# A nanobody against an HPr family phosphocarrier protein

Our target is an HPr family phosphocarrier protein from a Lentisphaerota bacterium, possibly just one domain of it: MCFLREAVFLITEVKILNRLGLHARPAALVAQCAAKFEAAISLTAQSGEAADAKSILSLLMLGAPCGSVLTLEAQGCDEAEALQVLSGLFAGKFDED

Our starting binder is this nanobody: QVQLVESGGGLVQPGGRLRLSCAASGFTLPPVYVQWYRQSPGTERELVAAIVVKFGITDYGDSVKGRFTISRDNAKTTVYLEMNSLKPEDTATYYCSASDSVEKYWGRGTQVTVSS

This is the structural model for those sequences.
Amino acid sequence: MCFLREAVFLITEVKILNRLGLHARPAALVAQCAAKFEAAISLTAQSGEAADAKSILSLLMLGAPCGSVLTLEAQGCDEAEALQVLSGLFAGKFDED
Amino acid sequence: QVQLVESGGGLVQPGGRLRLSCAASGFTLPPVYVQWYRQSPGTERELVAAIVVKFGITDYGDSVKGRFTISRDNAKTTVYLEMNSLKPEDTATYYCSASDSVEKYWGRGTQVTVSS
Repeated sequence: MCFLREAVFLITEVKILNRLGLHARPAALVAQCAAKFEAAISLTAQSGEAADAKSILSLLMLGAPCGSVLTLEAQGCDEAEALQVLSGLFAGKFDED
Repeated sequence: QVQLVESGGGLVQPGGRLRLSCAASGFTLPPVYVQWYRQSPGTERELVAAIVVKFGITDYGDSVKGRFTISRDNAKTTVYLEMNSLKPEDTATYYCSASDSVEKYWGRGTQVTVSS
């Protein structure tokens, strides 16, 4: 029942494993996938800067290089699947390398 | 135990076609992102194609764009690589790779040889 929500969200860490980092191509893939989910989804850098995972521009503003650890957070009806799919993109290195 | 098994490789003449299959089994977490890579002796592995399983979102290496197509079956347990207009430069070992939310796994590869 998606309409009765308690304040529940899921959070995990993802690591930038591809050499070029979160540049335009990976950012576009993340945003494209994130947009398919109803959940609100964010990525937060260790600096505390946060990005809307559904916005390519927001993701590029993070400027996350290879080796960065980001906090991935989702809140919504499909939050669990959102984290699974998006984490998989990071684990798969955005098909780079 | 996670296993990725490639099949469909072989010897083919230039201009020919092949269809590779990657069958996944033993995953505790569902694979969400699947790729095909290829490698010739003495070179680095190169991305051929990738698919986000849930949504069918695809990407391709520049050298194969327009000739190769990645797809998945309706059950989303097998991923295919349809290779058309094959060239001698496509000769390589082709590896399937799949990621769940945590790890990336690799198959053993299947050989494709394009030669007259």

Residues are numbered sequentially along each chain, without an antibody numbering scheme. The structures, and every verdict on whether binding rises or falls, come from computation rather than measurement.

The site spans two helical stretches of the target, R25 to K36 and E81 to G92, and neighbouring loops. The nanobody's CDR1 lies against target V85, G88 and L89. Its CDR2 covers target Q32, C33, K36 and F37, with salt bridges to R25 and E81 on either side, while CDR3 meets target Q84, A91 and G92.

Each candidate makes substitutions in the best nanobody so far, the incumbent, and is compared with it.

## S99A + K104R

What S99A + K104R does, basically, is reduce predicted binding. In the incumbent's CDR3, S99 rests on target A91, and K104 hydrogen-bonds to the backbone of target G92. Alanine drops a hydroxyl, and arginine keeps the charge but changes its shape. The candidate has no reliable pose, so we cannot tell which matters.

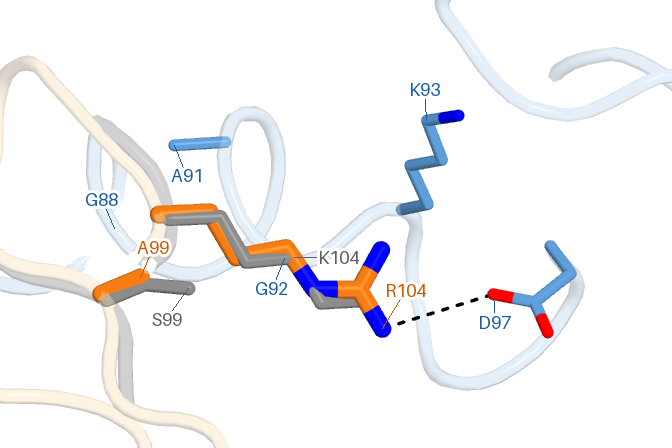
K104R and S99A near target G88, A91, G92, K93 and D97, with old side chains gray, new ones orange and target residues blue. In every panel, a dashed line is a polar contact in that particular model; the text counts only contacts that most of the models share.

## D59Q + S99L

For D59Q + S99L, the binding outlook is likely very negative. D59, in CDR2, forms a salt bridge with target R25, though it also sits near the like-charged target D95. Glutamine removes both charge interactions, and leucine may crowd target A91. With no dependable model, the cause stays open.

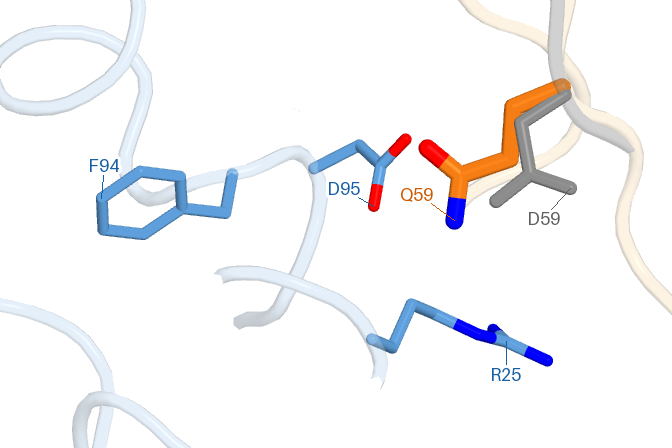
D59Q, laid onto the earlier pose, near target R25, F94 and D95.

## F55L + D59N

With F55L + D59N, the predicted interface is likely worse than the incumbent's. F55, in CDR2, lies against target K36 and F37, where leucine would offer less flat surface. Asparagine neutralizes binder position 59. The placement is too uncertain to separate the two.

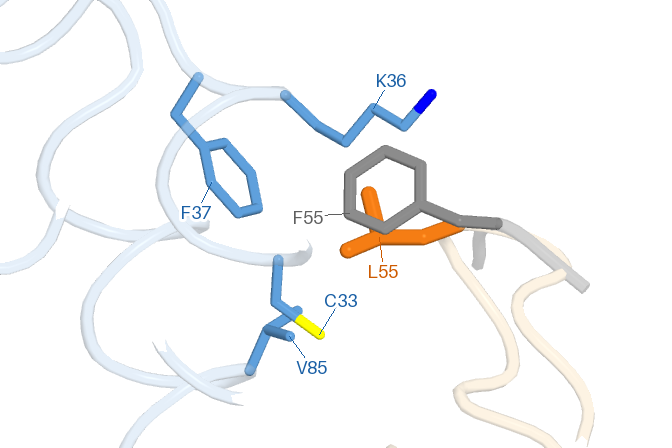
F55L near target C33, K36, F37 and V85.

## Y33F + D59G

One would expect the Y33F + D59G variant to bind much more weakly than the incumbent. Y33, in CDR1, contacts target L29, G88, L89, G92 and F94, and hydrogen-bonds to target D95. Phenylalanine keeps the ring without the hydroxyl, while glycine removes the side chain facing target R25. No trustworthy pose emerges, and neither substitution can be blamed alone.

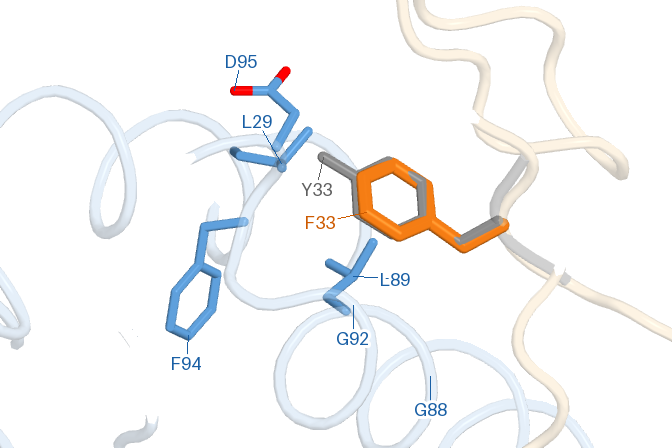
Y33F near target L29, G88, L89, G92, F94 and D95.

## I57R + S101R

What I57R + S101R does, in the prediction, is sharply reduce binding. I57 in CDR2 touches target Q32, and S101 in CDR3 touches target Q84. The candidate cannot be placed reliably. Perhaps two long, charged side chains are too bulky here, one of them near the positive target K36.

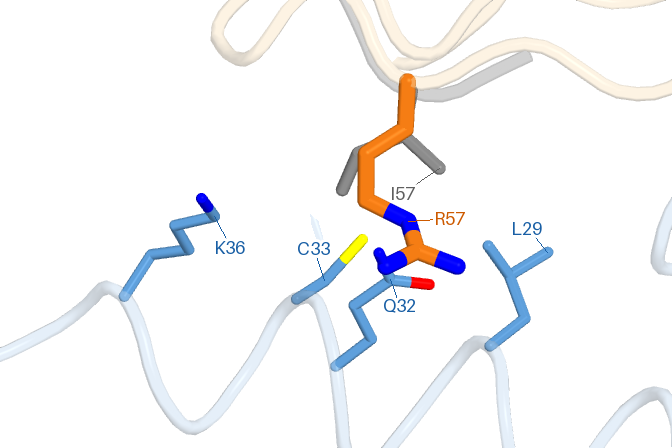
I57R, laid onto the earlier pose, near target L29, Q32, C33 and K36.

## V52R + F55L

The binding outlook for V52R + F55L is likely strongly negative. V52, in CDR2, sits against target C33, in largely nonpolar surroundings that plausibly suit arginine poorly. The ring facing target F37 goes too, and no convincing complex remains.

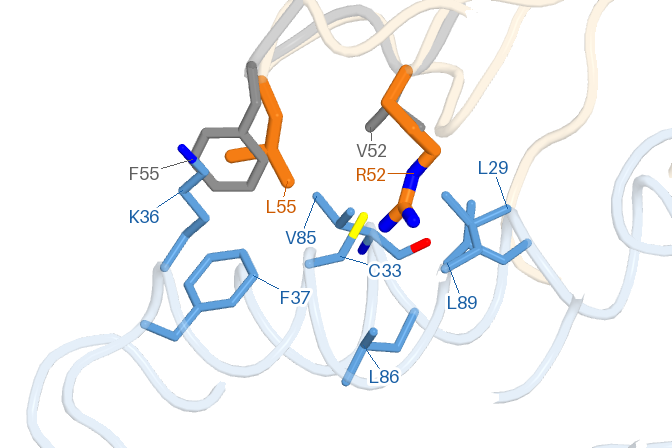
V52R and F55L, laid onto the earlier pose, near target L29, C33, K36, F37 and V85.

## Q35Y + K104I

Q35Y + K104I gives a predicted interface far worse than the incumbent's. Binder Q35 only grazes target G92 and D95, but that need not mean there is room for tyrosine. Isoleucine's side chain cannot make K104's hydrogen bond to target G92. Either could explain the unsettled pose.

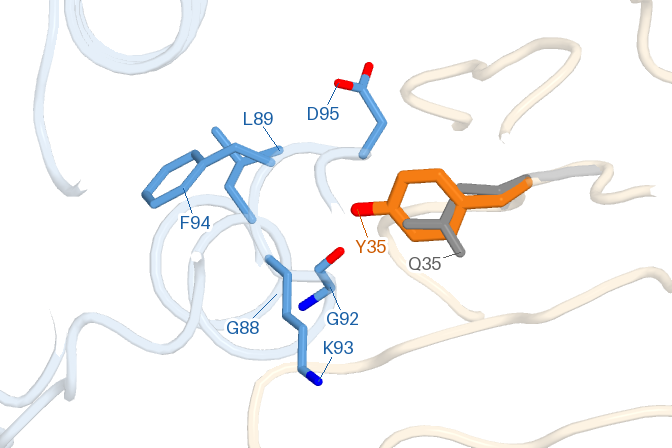
Q35Y, laid onto the earlier pose, near target G92, K93, F94 and D95.

## P31I + V102E

We would expect the P31I + V102E variant to bind more tightly than the incumbent. CDR1 position 31 has no lasting target contact before or after, and CDR3 position 102 just brushes target A91 either way. The gain appears next door, where binder P30 and V32 now touch target Q84. Replacing proline may let CDR1 settle differently, though the substitutions are not tested separately. Both carry forward.

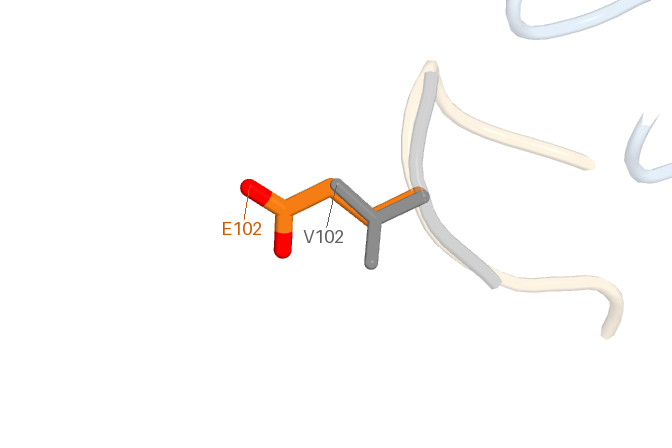
V102E, with no target residue close enough to be drawn.

## L29G + V32I

What L29G + V32I does, basically, is boost predicted binding. Binder position 29, in CDR1, has no persistent target contact as leucine or glycine. I32 meets the same target residues as V32, namely Q84, V85 and G88, and binder Q35 now rests against target D95. Isoleucine's extra carbon may fill the space better, or glycine may relax the loop; the contacts do not decide it. This becomes the incumbent.

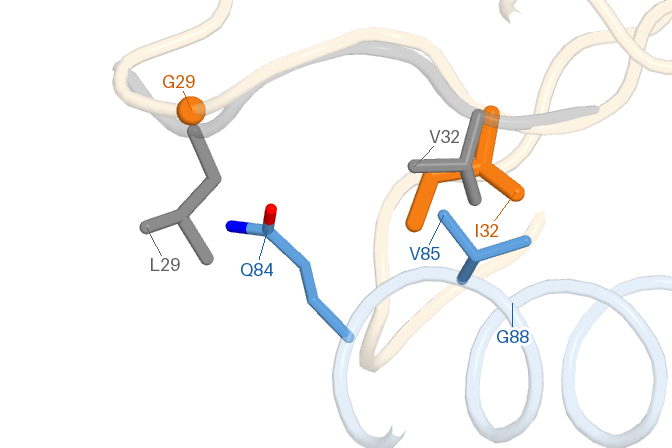
V32I and L29G, with target Q84, V85 and G88.

## I32F + E103L

For I32F + E103L, the outlook for binding is likely very poor. Binder I32 lies against the target helix at Q84, V85 and G88, where a phenyl ring may be too big. E103, in CDR3, hardly reaches target A91, but leucine does remove its charge. There is no firm pose to check.

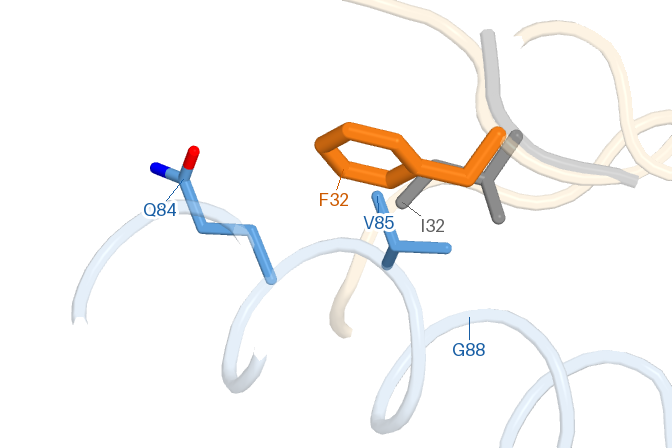
I32F near target Q84, V85 and G88.

## K54R + F55M

With K54R + F55M, the modelled interface is likely far worse than the incumbent's. K54, in CDR2, forms a salt bridge with target E81, which arginine could in principle keep. Methionine replaces the ring against target K36 and F37 with a flexible chain. The pose is unreliable, as in both F55L candidates, hinting that the ring matters.

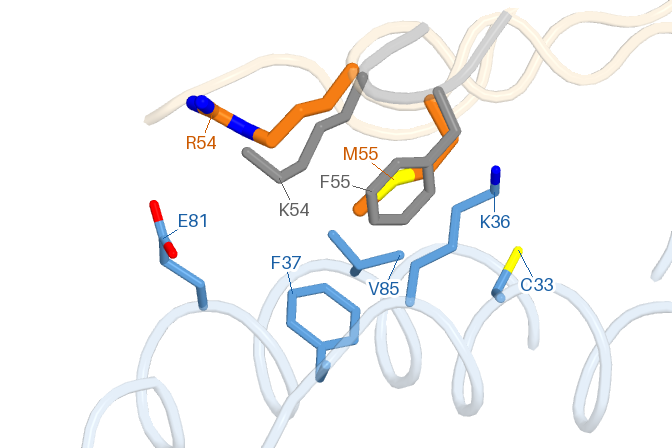
F55M and K54R near target C33, K36, F37, E81 and V85.

## Q35L + I57F

One would expect the Q35L + I57F variant to hold the target far more weakly than the incumbent does. Leucine removes binder Q35's polar amide beside target D95, and phenylalanine adds bulk where binder I57 meets target Q32. Both are plausible costs, but the model offers no secure placement.

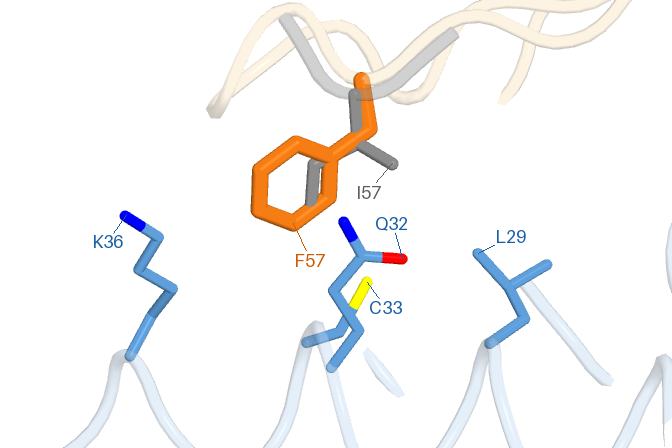
I57F near target L29, Q32, C33 and K36.

## D59G + K104R

What D59G + K104R does is lower predicted binding. Here we have a pose to read. Binder G59 loses the salt bridge to target R25 and offers nothing in its place, and binder V52 loses contact with target C33. Binder R104 keeps the hydrogen bond to target G92 and adds one to the D97 backbone, but brings its charge close to target K93. The lost contacts and that repulsion may outweigh the new bond.

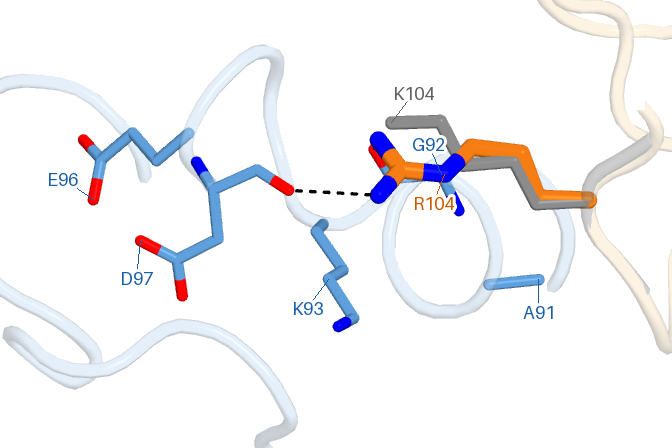
K104R near target A91, G92, K93, E96 and D97.

## D100A + K104I

The binding outlook for D100A + K104I is likely strongly unfavorable. D100, in CDR3, only skims target G88 and A91, though it might help shape its loop. Isoleucine again removes the side-chain donor to target G92, and again no reliable pose is found. That shared loss is suggestive, but not isolated.

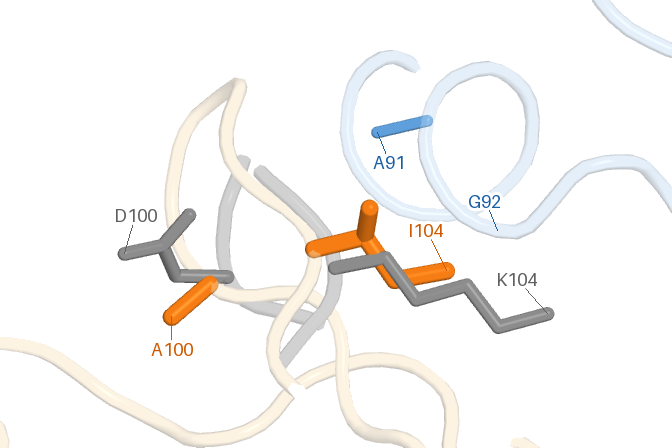
K104I and D100A, with target A91 and G92.

## I32A + V52Y

I32A + V52Y yields a predicted interface much poorer than the incumbent's. Alanine would withdraw much of the binder's surface from target Q84, V85 and G88, while tyrosine may overfill the space at target C33. With the placement uncertain, both remain inferences.

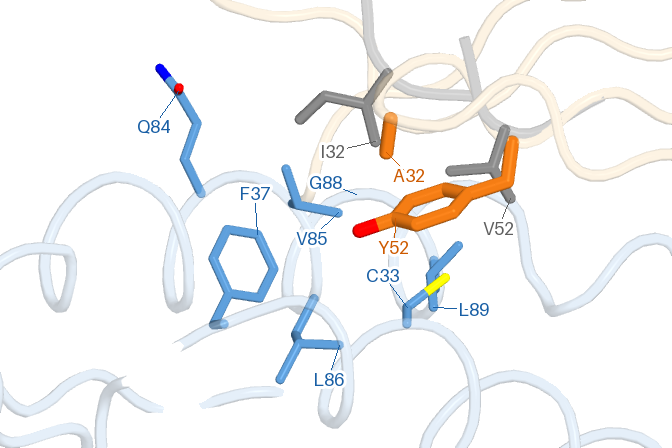
V52Y and I32A, laid onto the earlier pose, near target C33, F37, Q84, V85 and G88.

## Y33I + E103D

We would expect the Y33I + E103D variant to bind far less tightly than the incumbent. Binder Y33 spans target L29, L89, G92 and F94, and the shorter isoleucine probably cannot cover that patch. E103D shortens a peripheral acid near target A91. No dependable pose shows which is responsible.

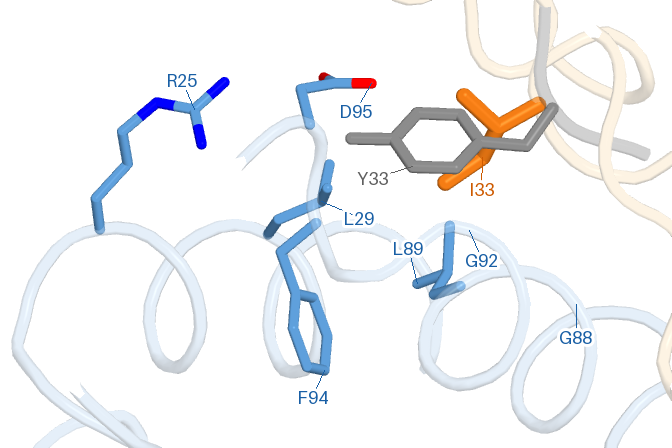
Y33I, laid onto the earlier pose, near target L29, L89, G92, F94 and D95.

## I32P + D59N

What I32P + D59N does, by prediction, is cut binding substantially. Proline constrains the CDR1 backbone just where it meets target V85 and G88. Asparagine gives up the salt bridge to target R25 while staying polar. The complex is too uncertain to apportion the loss.

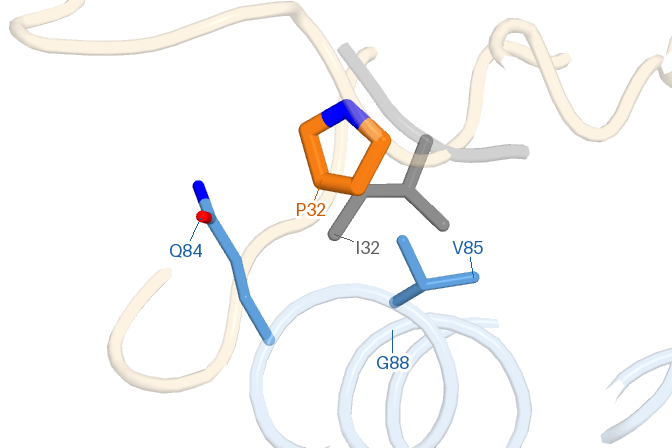
I32P near target Q84, V85 and G88.

## Y33F + D59L

For Y33F + D59L, the binding outlook is likely very positive. Binder F33 loses its contact with target D95, hydrogen bond included, but keeps target L29, L89, G92 and F94. Binder L59 trades the R25 salt bridge for contact with target L29. Binder Q35 leaves target D95 to hydrogen-bond with the F94 backbone, and framework Y37 now touches target E96 and bonds to its backbone.

Recall that Y33F fares badly with D59G, on an earlier incumbent. Leucine may supply nonpolar contact that glycine, asparagine and glutamine cannot, although no candidate isolates it. Both substitutions carry forward.

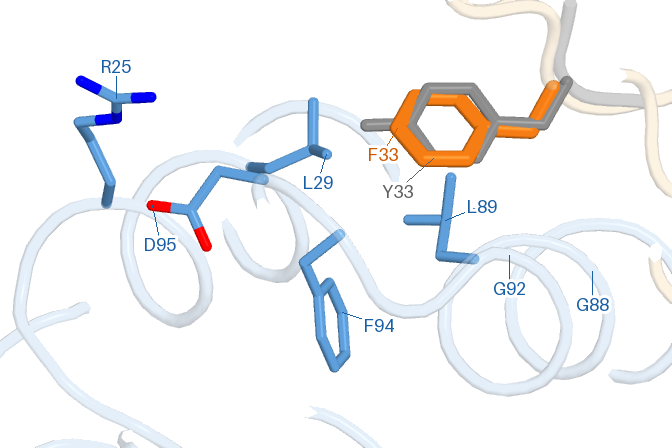
Y33F near target R25, L29, L89, G92, F94 and D95.

## F33E + S101A

With F33E + S101A, the predicted interface is likely far worse than the incumbent's. Glutamate would put a charge where the binder's ring covers target L29, L89 and F94, and alanine removes the hydroxyl beside target Q84. No credible pose results; burying the charge seems the likelier cost.

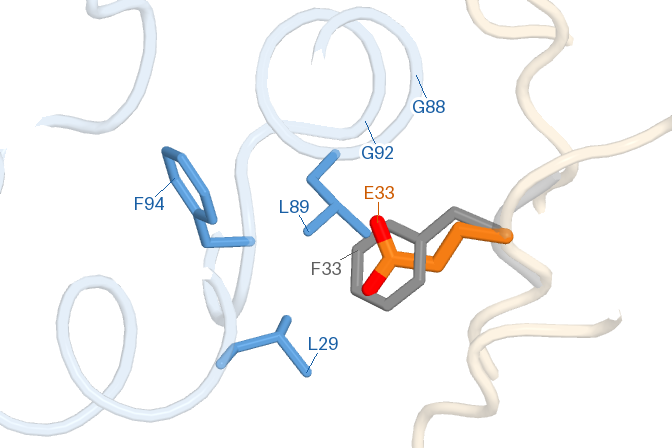
F33E, laid onto the earlier pose, near target L29, G88, L89, G92 and F94.

## What this target wants

The best design carries L29G + P31I + V32I + Y33F + D59L + V102E. It has a confidently modelled interface and is predicted to bind far better than the start: QVQLVESGGGLVQPGGRLRLSCAASGFTGPIIFVQWYRQSPGTERELVAAIVVKFGITLYGDSVKGRFTISRDNAKTTVYLEMNSLKPEDTATYYCSASDSEEKYWGRGTQVTVSS

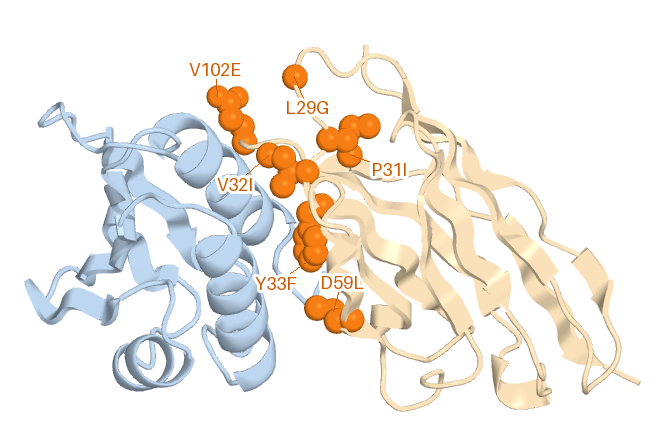
The final complex, with the target pale blue, the binder pale orange and side chains that differ from the start as orange spheres.

Substitutions come in pairs throughout, so single-position lessons are tentative. The predictions favor a nonpolar core: an aromatic ring at binder position 33 over target L29, L89 and F94, leucine at 59 against target L29, and a medium, branched side chain at 32 against target V85 and G88. In CDR2, they favor keeping V52 on target C33, F55 on target K36 and F37, and I57 on target Q32.

Around that core, they favor polar partners. Binder Q35, Y37, S99 and K104 hydrogen-bond to the target backbone at G88, G92, F94 and E96. Binder K54 pairs with target E81, and framework R45 with target D97.

They disfavor charge at binder positions 33 and 52, extra bulk at 52 and 57, alanine, proline or phenylalanine at 32, losing the ring at 33 or 55, and nonpolar replacements at 35 or 104. The original bonds to target R25 and D95 appear expendable when nonpolar contact and backbone hydrogen bonds take their place.